The target is a SET domain-containing protein-lysine N-methyltransferase from Verrucomicrobiota, or possibly one domain of it. Its binding site spans helix, strand and loop, mixing aromatic side chains with acidic ones.

Target sequence: MSKIQKWTAEDFEIRTSTIEGAGMGLFARHAIGKEDTIGYYTGEVITEKEFHDPNRPFSAYVMWVTKDHILVGEGPKANYTRYINHDDEPNAFLVVSSRWKTARFQALRDIEPGEEILFDYGEDYWE

The starting binder, a 113-residue nanobody: EVQLVESGGGVVQPGGSLRLSCVASRISLRHLLTAWYRQTPGNQRDWLATIIGSSFTSYADSVKGRFTVSRDNAKNTVYLQMNSLRPEDTALYYCRDLNYDYWGQGTLVTVSS

Here is the predicted structure of the unmutated complex.
Amino acid sequence: MSKIQKWTAEDFEIRTSTIEGAGMGLFARHAIGKEDTIGYYTGEVITEKEFHDPNRPFSAYVMWVTKDHILVGEGPKANYTRYINHDDEPNAFLVVSSRWKTARFQALRDIEPGEEILFDYGEDYWE
Amino acid sequence: EVQLVESGGGVVQPGGSLRLSCVASRISLRHLLTAWYRQTPGNQRDWLATIIGSSFTSYADSVKGRFTVSRDNAKNTVYLQMNSLRPEDTALYYCRDLNYDYWGQGTLVTVSS
């Protein structure tokens, strides 16, 4: 029996964001229930010192888990959650676990098909 | 165009304090990652402190315990409170938006007798 994962990449659509100037966004294909895990942010792991190295190319696609565990959502290690944009009126929230070295998005409320997934970075939850 | 403007720099004696401000236009800092850096002539910019979201902060070892980063969402402003200043803290201080990689123009801090 394989692991059962409720929501995966094929359950979302990447298209032009509803947020002006944000580029591409992530949209629900199906109804997503309140508190469902939408996905985990993935990517290359770097430290904050490495992030601030002037020789390192800048990327806007980063997720701070701890000082020494920053996920860079570029390249083949990244997944669909890199397309989740932030907004003042979010429908998802970020849960960060320093113990498990993870950052995951959960639905803040029921999300209807066709809605863009949006979170408020300023309202994230730290475990 | 996004603009970040630092202020609060000046001349202060060793052991003194200053509070720097970084005010943003055309973006809200409460939803963005903001960091402070400093630069001396002929050197790369050194990272000092980062504020993420509402309350998460991180500091370089060289300033930990002396500098505090904070945010006032009503004023769209990020602060750097600098205490116990030393001559080696003399530098041009920058704020940086980490979501879109915008930099301010810098504010000069001089620590000397």

Numbering is sequential along each chain and follows no antibody scheme. The structures are computed, so every binding effect below is a prediction rather than a measurement.

At the start, the binder's CDR1 loop meets target Trp64, His86, Asp88, Asp120 and Tyr121. CDR2 reaches Glu48, Trp64, Lys67 and Trp126, while CDR3 rests against Phe51, His52, Phe58 and Trp64. The framework joins in around target His52. Each candidate is built on, and compared with, the best design so far, called the working design.

On the matter of L32F, in CDR1, predicted binding is essentially unaffected. Binder Leu32 rests on target His86, whereas the larger phenylalanine finds no steady partner. Elsewhere, binder Thr50 gains a hydrogen bond to target His52 and binder Leu98 loses its contact with target Trp64. These changes may roughly cancel, and Leu32 stays.

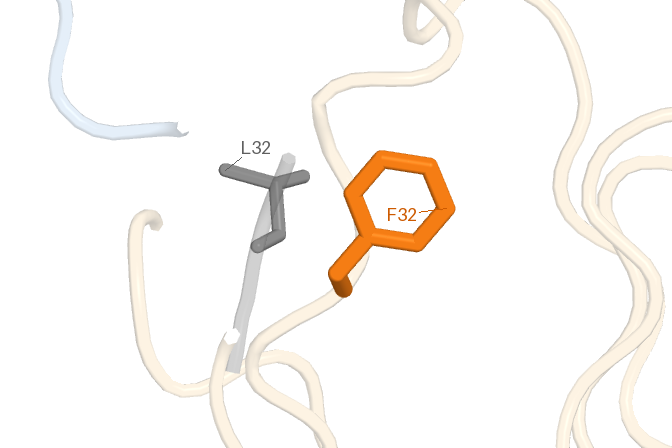
L32F, with the old binder laid onto the new pose, the old side chain gray and the new one orange; target residues, blue in close-ups, are too distant to appear here. These views use one predicted model apiece and draw its polar contacts as dashes; a bond that most other predictions lack is treated as absent in the text.

F56P, in CDR2, makes predicted binding weaker. Binder Phe56 lies against target Trp126, and the proline variant cannot be placed reliably. Proline removes the aromatic ring and constrains the backbone, either of which could hurt. The edit is dropped.

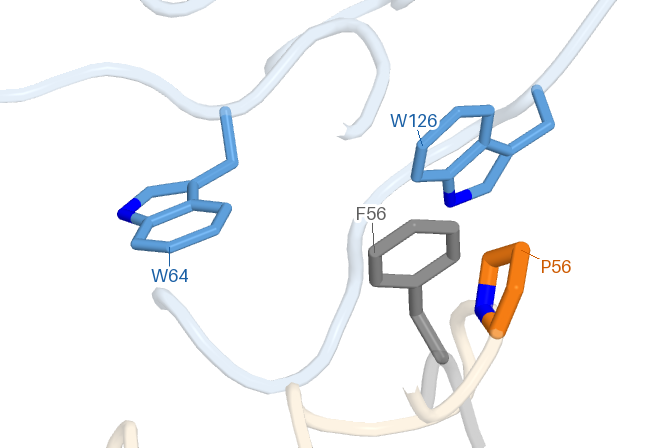
F56P beside target Trp64 and Trp126.

D101T, in CDR3, versus the working design: predicted to be weaker. Binder Asp101 sits against target Phe58, but with threonine the pose becomes uncertain. A side chain that branches next to the backbone may fit this spot poorly, and aspartate is retained.

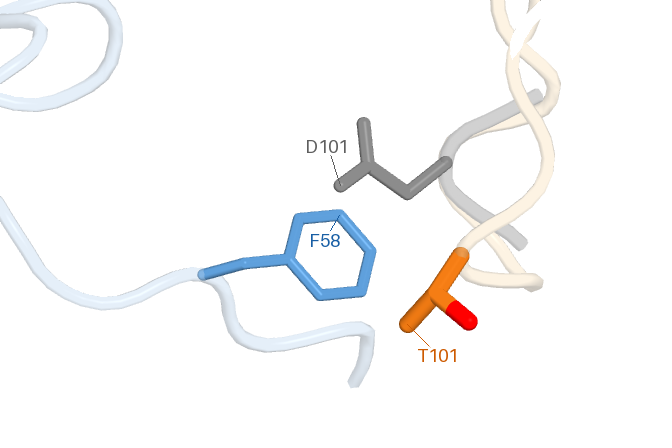
D101T beside target Phe58.

S58Y, when placed in the working design, shifts modeled binding unfavorably. Ser58, in CDR2, hydrogen-bonds to target Glu48. Tyrosine also has a hydroxyl, but carries it beyond a bulky ring, probably too far out to do the same job. No trustworthy pose is available to check this, and serine stays.

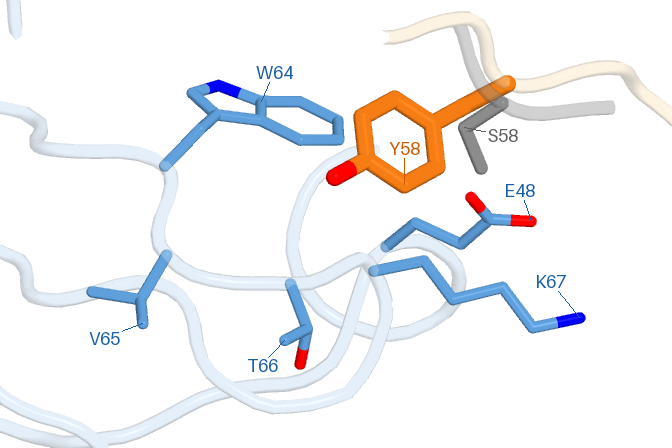
S58Y with target Glu48, Trp64, Val65, Thr66 and Lys67.

With S54Q+F56I+S58Y+N99M applied, binding is expected to be greatly reduced. Binder Ser54 only grazes target Gly122, as binder Asn99 does target Phe58 and Ala60. The other edits replace the CDR2 ring that meets target Trp126 and the serine that bonds to target Glu48. S58Y is already unfavorable alone, but the new pose is unresolved and the larger loss cannot be apportioned. None of these edits is kept.

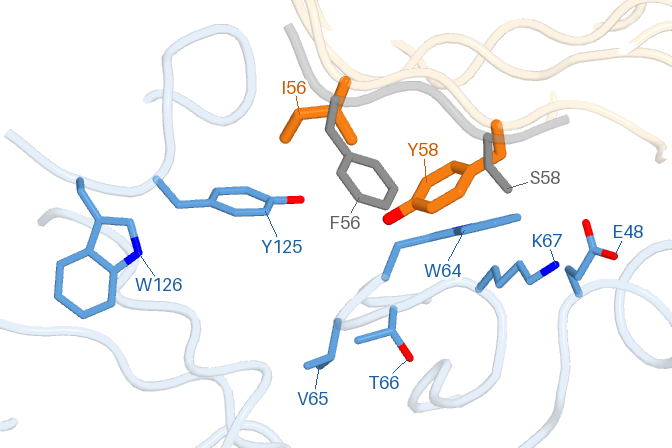
S58Y and F56I near target Glu48, Trp64, Lys67, Tyr125 and Trp126.

Next to the working design, the D101N variant is predicted to bind better. Asparagine preserves the CDR3 contact with target Phe58, and binder Thr50 gains a hydrogen bond to target His52. A neutral amide may sit more comfortably than a carboxylate against an aromatic ring. Since threonine is also neutral and fares worse, keeping aspartate's shape seems to matter too. D101N is carried forward.

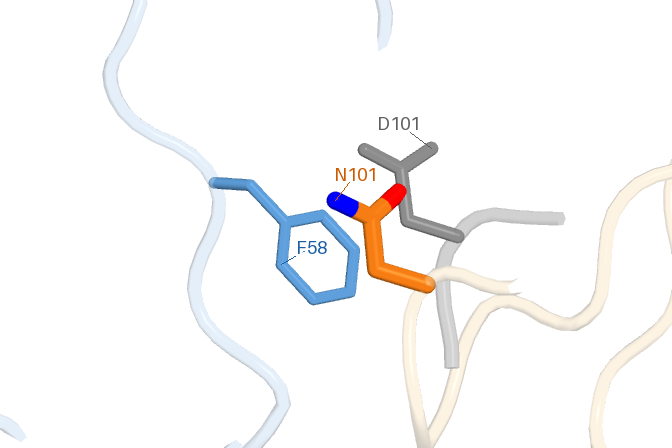
D101N beside target Phe58.

As for N99R, in CDR3, predicted binding improves. Arginine, like asparagine, only brushes target Phe58 and Ala60, so its own contacts do not explain the gain. Elsewhere, binder Arg30 forms a salt bridge with target Glu123, while binder Ile52 loses contact with target Trp126. Extra positive charge may suit this acidic site. N99R joins the working design.

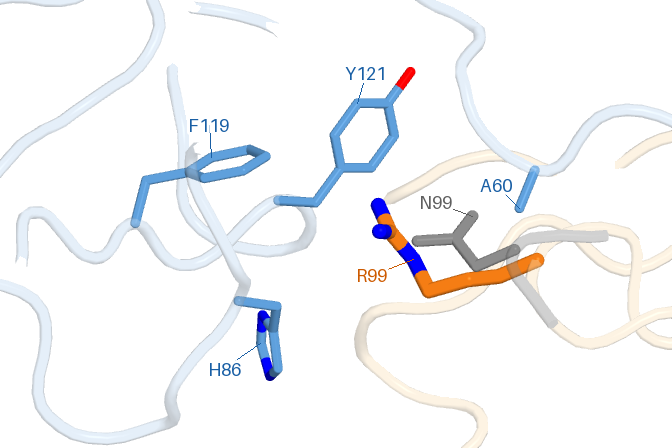
N99R with target Ala60, His86, Phe119 and Tyr121.

H31R, in CDR1, makes computed binding weaker. Binder His31 now lies against target His86 and hydrogen-bonds to it, whereas the arginine makes no lasting contact. Binder Arg30 also loses a salt bridge to target Asp120, and binder Leu33 and Phe56 come away from target Tyr121 and Thr66, respectively. In this setting the longer side chain seems to unsettle the interface, and histidine stays.

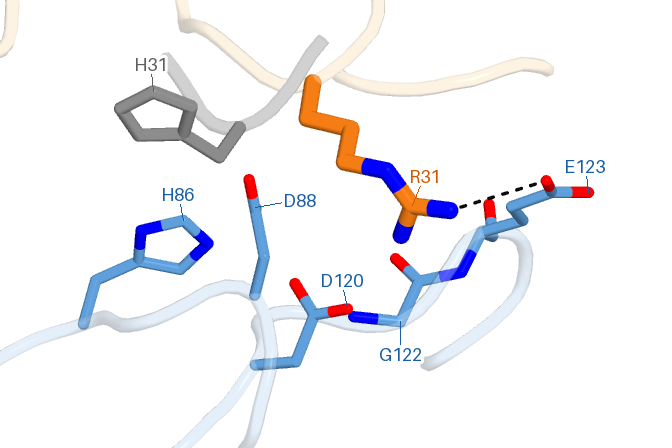
H31R with target His86, Asp88, Asp120, Gly122 and Glu123.

L29I+H31R+L33I+N101D versus the working design: weaker in the prediction. Here binder Arg31 keeps the interactions with target His86 and adds salt bridges to Asp88 and Asp120. Binder position 29 remains out of contact, and Ile33 holds target Trp64 but gives up Tyr121, which binder Arg99 now touches. Asp101 still meets target Phe58, but undoes an earlier gain, a plausible though unisolated cost. Attractive salt bridges do not guarantee a better design, and the set is discarded.

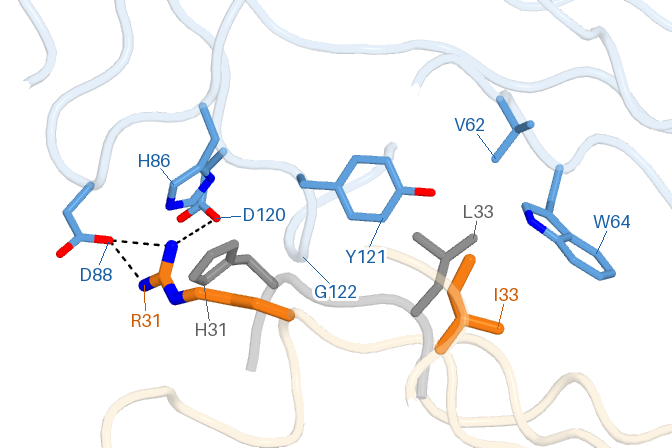
H31R and L33I among target Trp64, His86, Asp88, Asp120 and Tyr121.

Placing Y100R in the working design shifts predicted binding unfavorably. Both side chains at this CDR3 position merely skim target Phe58. The losses lie elsewhere: binder Arg30 no longer pairs with target Glu123, and binder Leu33 and Phe56 leave target Tyr121 and Thr66. Tyrosine may support the interface indirectly, and added positive charge does not help everywhere. Tyr100 stays.

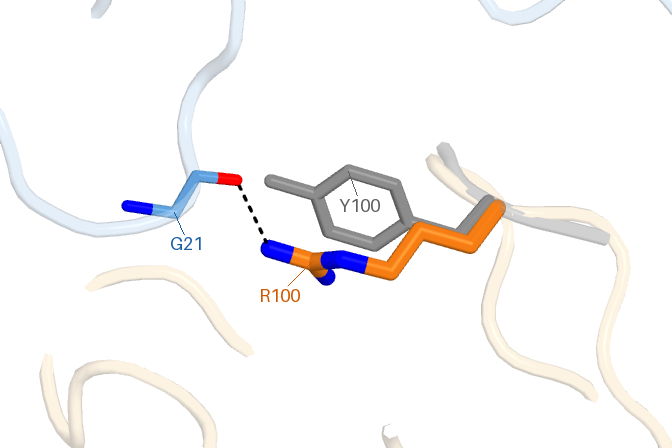
Y100R near target Gly21, with the old binder laid onto the new pose.

With A35Y applied, binding is expected to fall sharply. Ala35, at the end of CDR1, lies just within reach of target His52. The tyrosine variant has no dependable pose, which suggests that a large ring does not fit where a methyl group does. Alanine is kept.

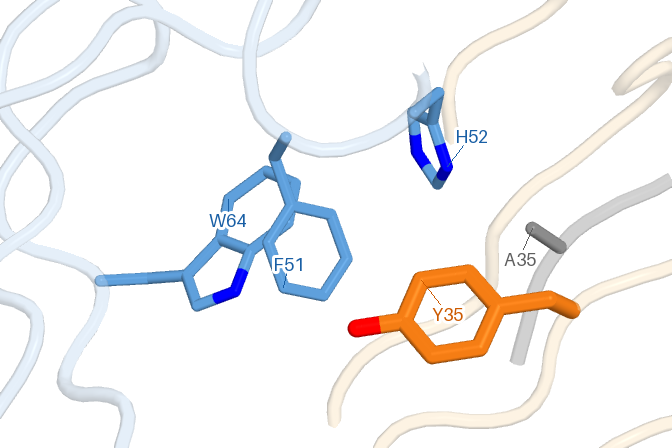
A35Y with target Phe51, His52 and Trp64.

Next to the working design, the H31R+L33E+R99L+N101D variant is predicted to bind worse. Binder Arg31 scarcely reaches target His86, Glu33 retains target Trp64 but not Tyr121, and the salt bridge from binder Arg30 to target Glu123 disappears. Contacts at binder positions 99 and 101 are unchanged, although both earlier improvements are overwritten. The net move toward negative charge may be a poor match for the acidic site. The set is dropped.

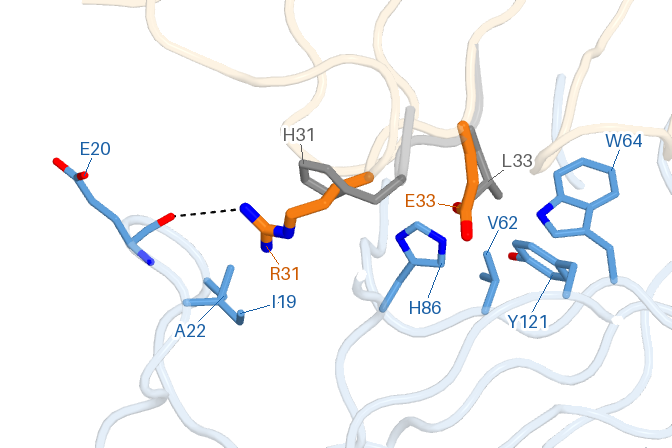
H31R and L33E near target Val62, Trp64, His86 and Tyr121, with the old binder laid onto the new pose.

In the case of L98K, in CDR3, predicted binding suffers badly. Binder Leu98 nestles against target Phe51 in an aromatic patch. Lysine would bring a charge into these greasy surroundings, a likely penalty, though the variant's placement is too uncertain to show it. Leucine stays.

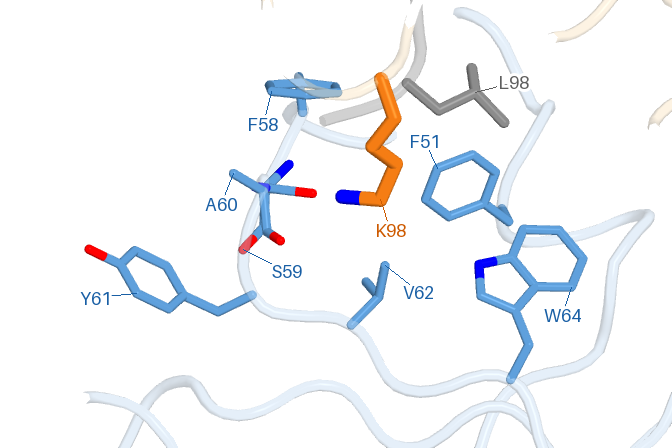
L98K near target Phe51, Phe58, Tyr61 and Trp64, with the variant laid onto the earlier design's pose.

T50I, in CDR2, makes modeled binding much weaker. Binder Thr50 hydrogen-bonds to target Glu48 and His52, while isoleucine has no hydroxyl and holds neither. The pose shifts: binder Tyr37 loses its bond to target His52, and binder Phe56 leaves target Thr66 and Trp126. New CDR3 contacts with target Ala22, Phe58 and Asn85 do not compensate. Thr50 appears to anchor the binder's orientation, and it is retained.

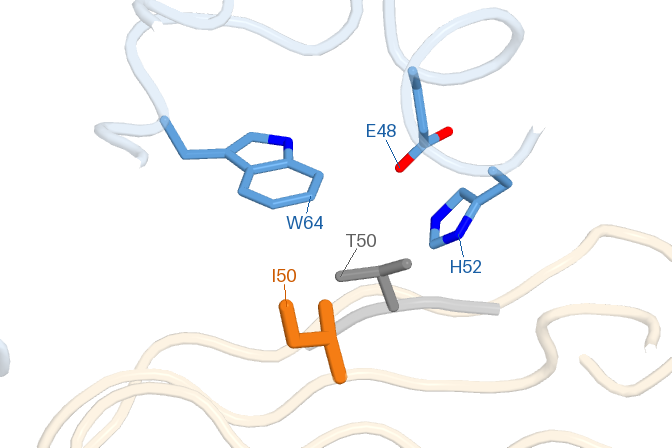
T50I with target Glu48, His52 and Trp64.

S28A+L29I+H31R+T57I versus the working design: predicted to be stronger. Binder Arg31 gives up histidine's hydrogen bond to target His86 but still lies against it, and forms salt bridges with Asp88 and Asp120. Binder Arg99 also gains contact with target Tyr121. Positions 28 and 29 in CDR1 and 57 in CDR2 have no steady target contact before or after. Because H31R alone is unfavorable, these companions may help by shaping the loops, but no single edit can take the credit. All four are carried forward.

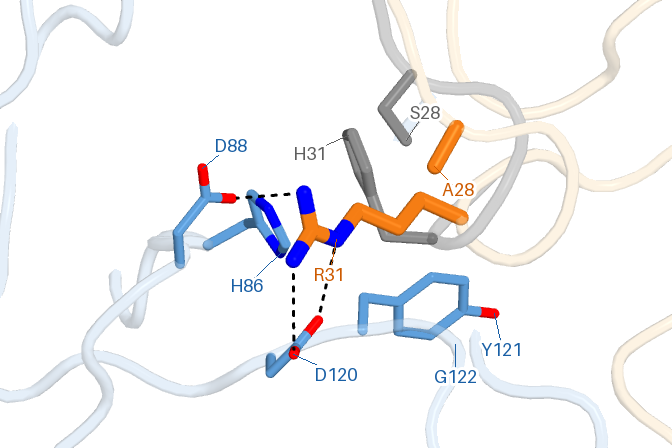
H31R and S28A with target His86, Asp88, Asp120, Tyr121 and Gly122.

F56V, when placed in the working design, shifts computed binding unfavorably. Binder Phe56 now spreads across target Trp64, Thr66 and Lys67, whereas valine meets only Trp126. Together with the proline result, this suggests that the position needs a broad side chain to cover the surface. Phenylalanine stays.

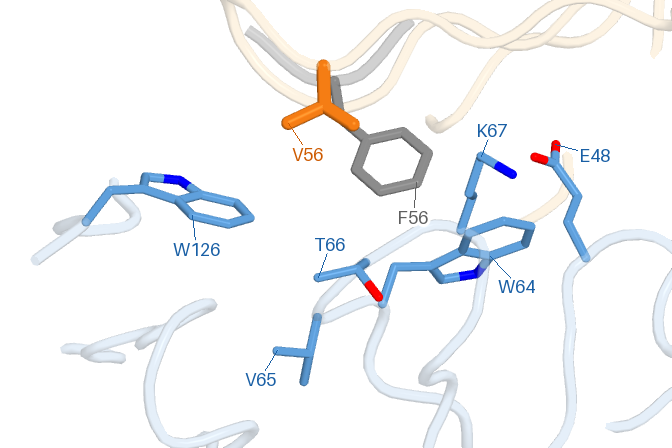
F56V with target Glu48, Trp64, Val65, Thr66, Lys67 and Trp126.

With S54G applied, binding is expected to be roughly maintained. Neither serine nor glycine at this CDR2 position holds a steady target contact here, so removing the side chain appears to cost little. The working design keeps Ser54.

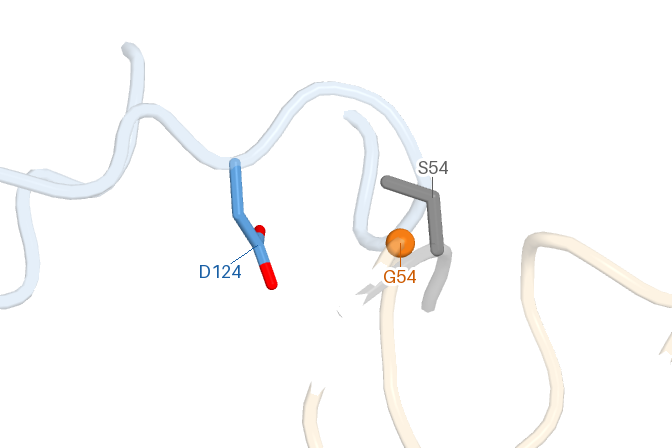
S54G beside target Asp124.

Next to the working design, the L33A variant is predicted to bind better. Shortening this CDR1 side chain gives up its contacts with target Trp64 and Tyr121. In exchange, binder Arg30 hydrogen-bonds to the backbone of target Gly122, and binder Ser55 and Phe56 gain contact with target Trp126 and Val65, respectively. Less bulk may let the neighboring residues settle closer, room that isoleucine and glutamate would not offer. L33A is carried forward.

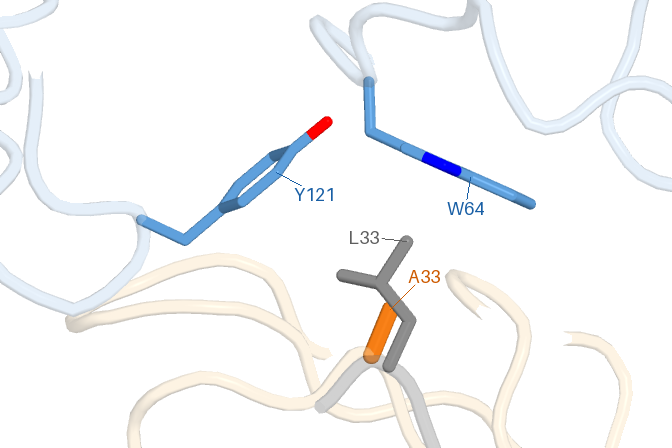
L33A beside target Trp64 and Tyr121.

On the matter of T34I, in CDR1, predicted binding is about the same. Neither side chain engages the target consistently, which fits a position with little direct role at the interface. Threonine stays.

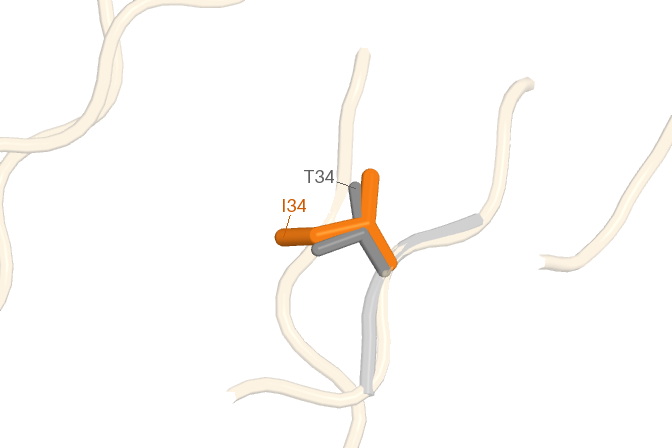
T34I, with no target residue close enough to be drawn.

The best design overall carries S28A+L29I+H31R+L33A+T57I+N99R+D101N. It is predicted to bind far better than the starting nanobody, and its interface is modeled with confidence.

Final sequence: EVQLVESGGGVVQPGGSLRLSCVASRIAIRRLATAWYRQTPGNQRDWLATIIGSSFISYADSVKGRFTVSRDNAKNTVYLQMNSLRPEDTALYYCRDLRYNYWGQGTLVTVSS

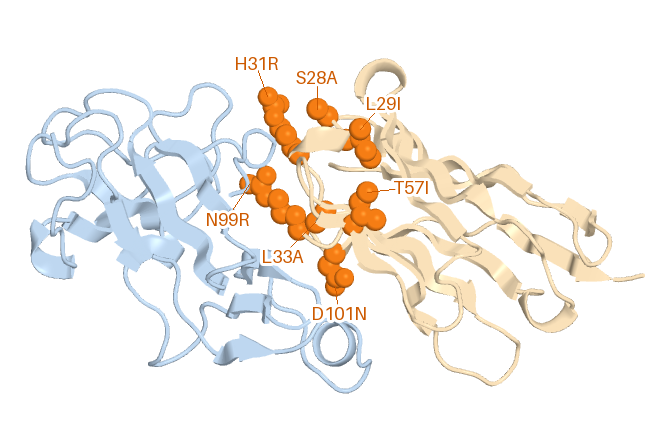
The whole final complex, with the target pale blue, the binder pale orange and the side chains that differ from the start as orange spheres.

The predictions favor a binder that matches each part of this site with its own chemistry. Around target Glu48 and His52, they favor small hydroxyl side chains at binder positions 50 and 58, backed by framework Tyr37 and Trp47. On the target's aromatic surfaces, they favor a hydrophobic Leu98 against Phe51 and Trp64, a broad Phe56 reaching from the Trp64 strand to Trp126, and a neutral Asn101 against Phe58.

Facing the target's Asp88, Asp120 and Glu123, they favor arginines at binder positions 30 and 31, with Arg99 nearby on target His86 and Tyr121. Arg31 depends on context, appearing in an improved design only alongside S28A+L29I+T57I. In that setting, a small alanine at binder position 33 is preferred even though it gives up contacts of its own.

On the binder, the predictions argue against bulky rings at positions 35 and 58, a charge at 98, losing the hydroxyl at 50, and replacing the aromatic rings at 56 and 100. They also favor judging an edit by the whole interface, since the contacts that change often belong to other residues.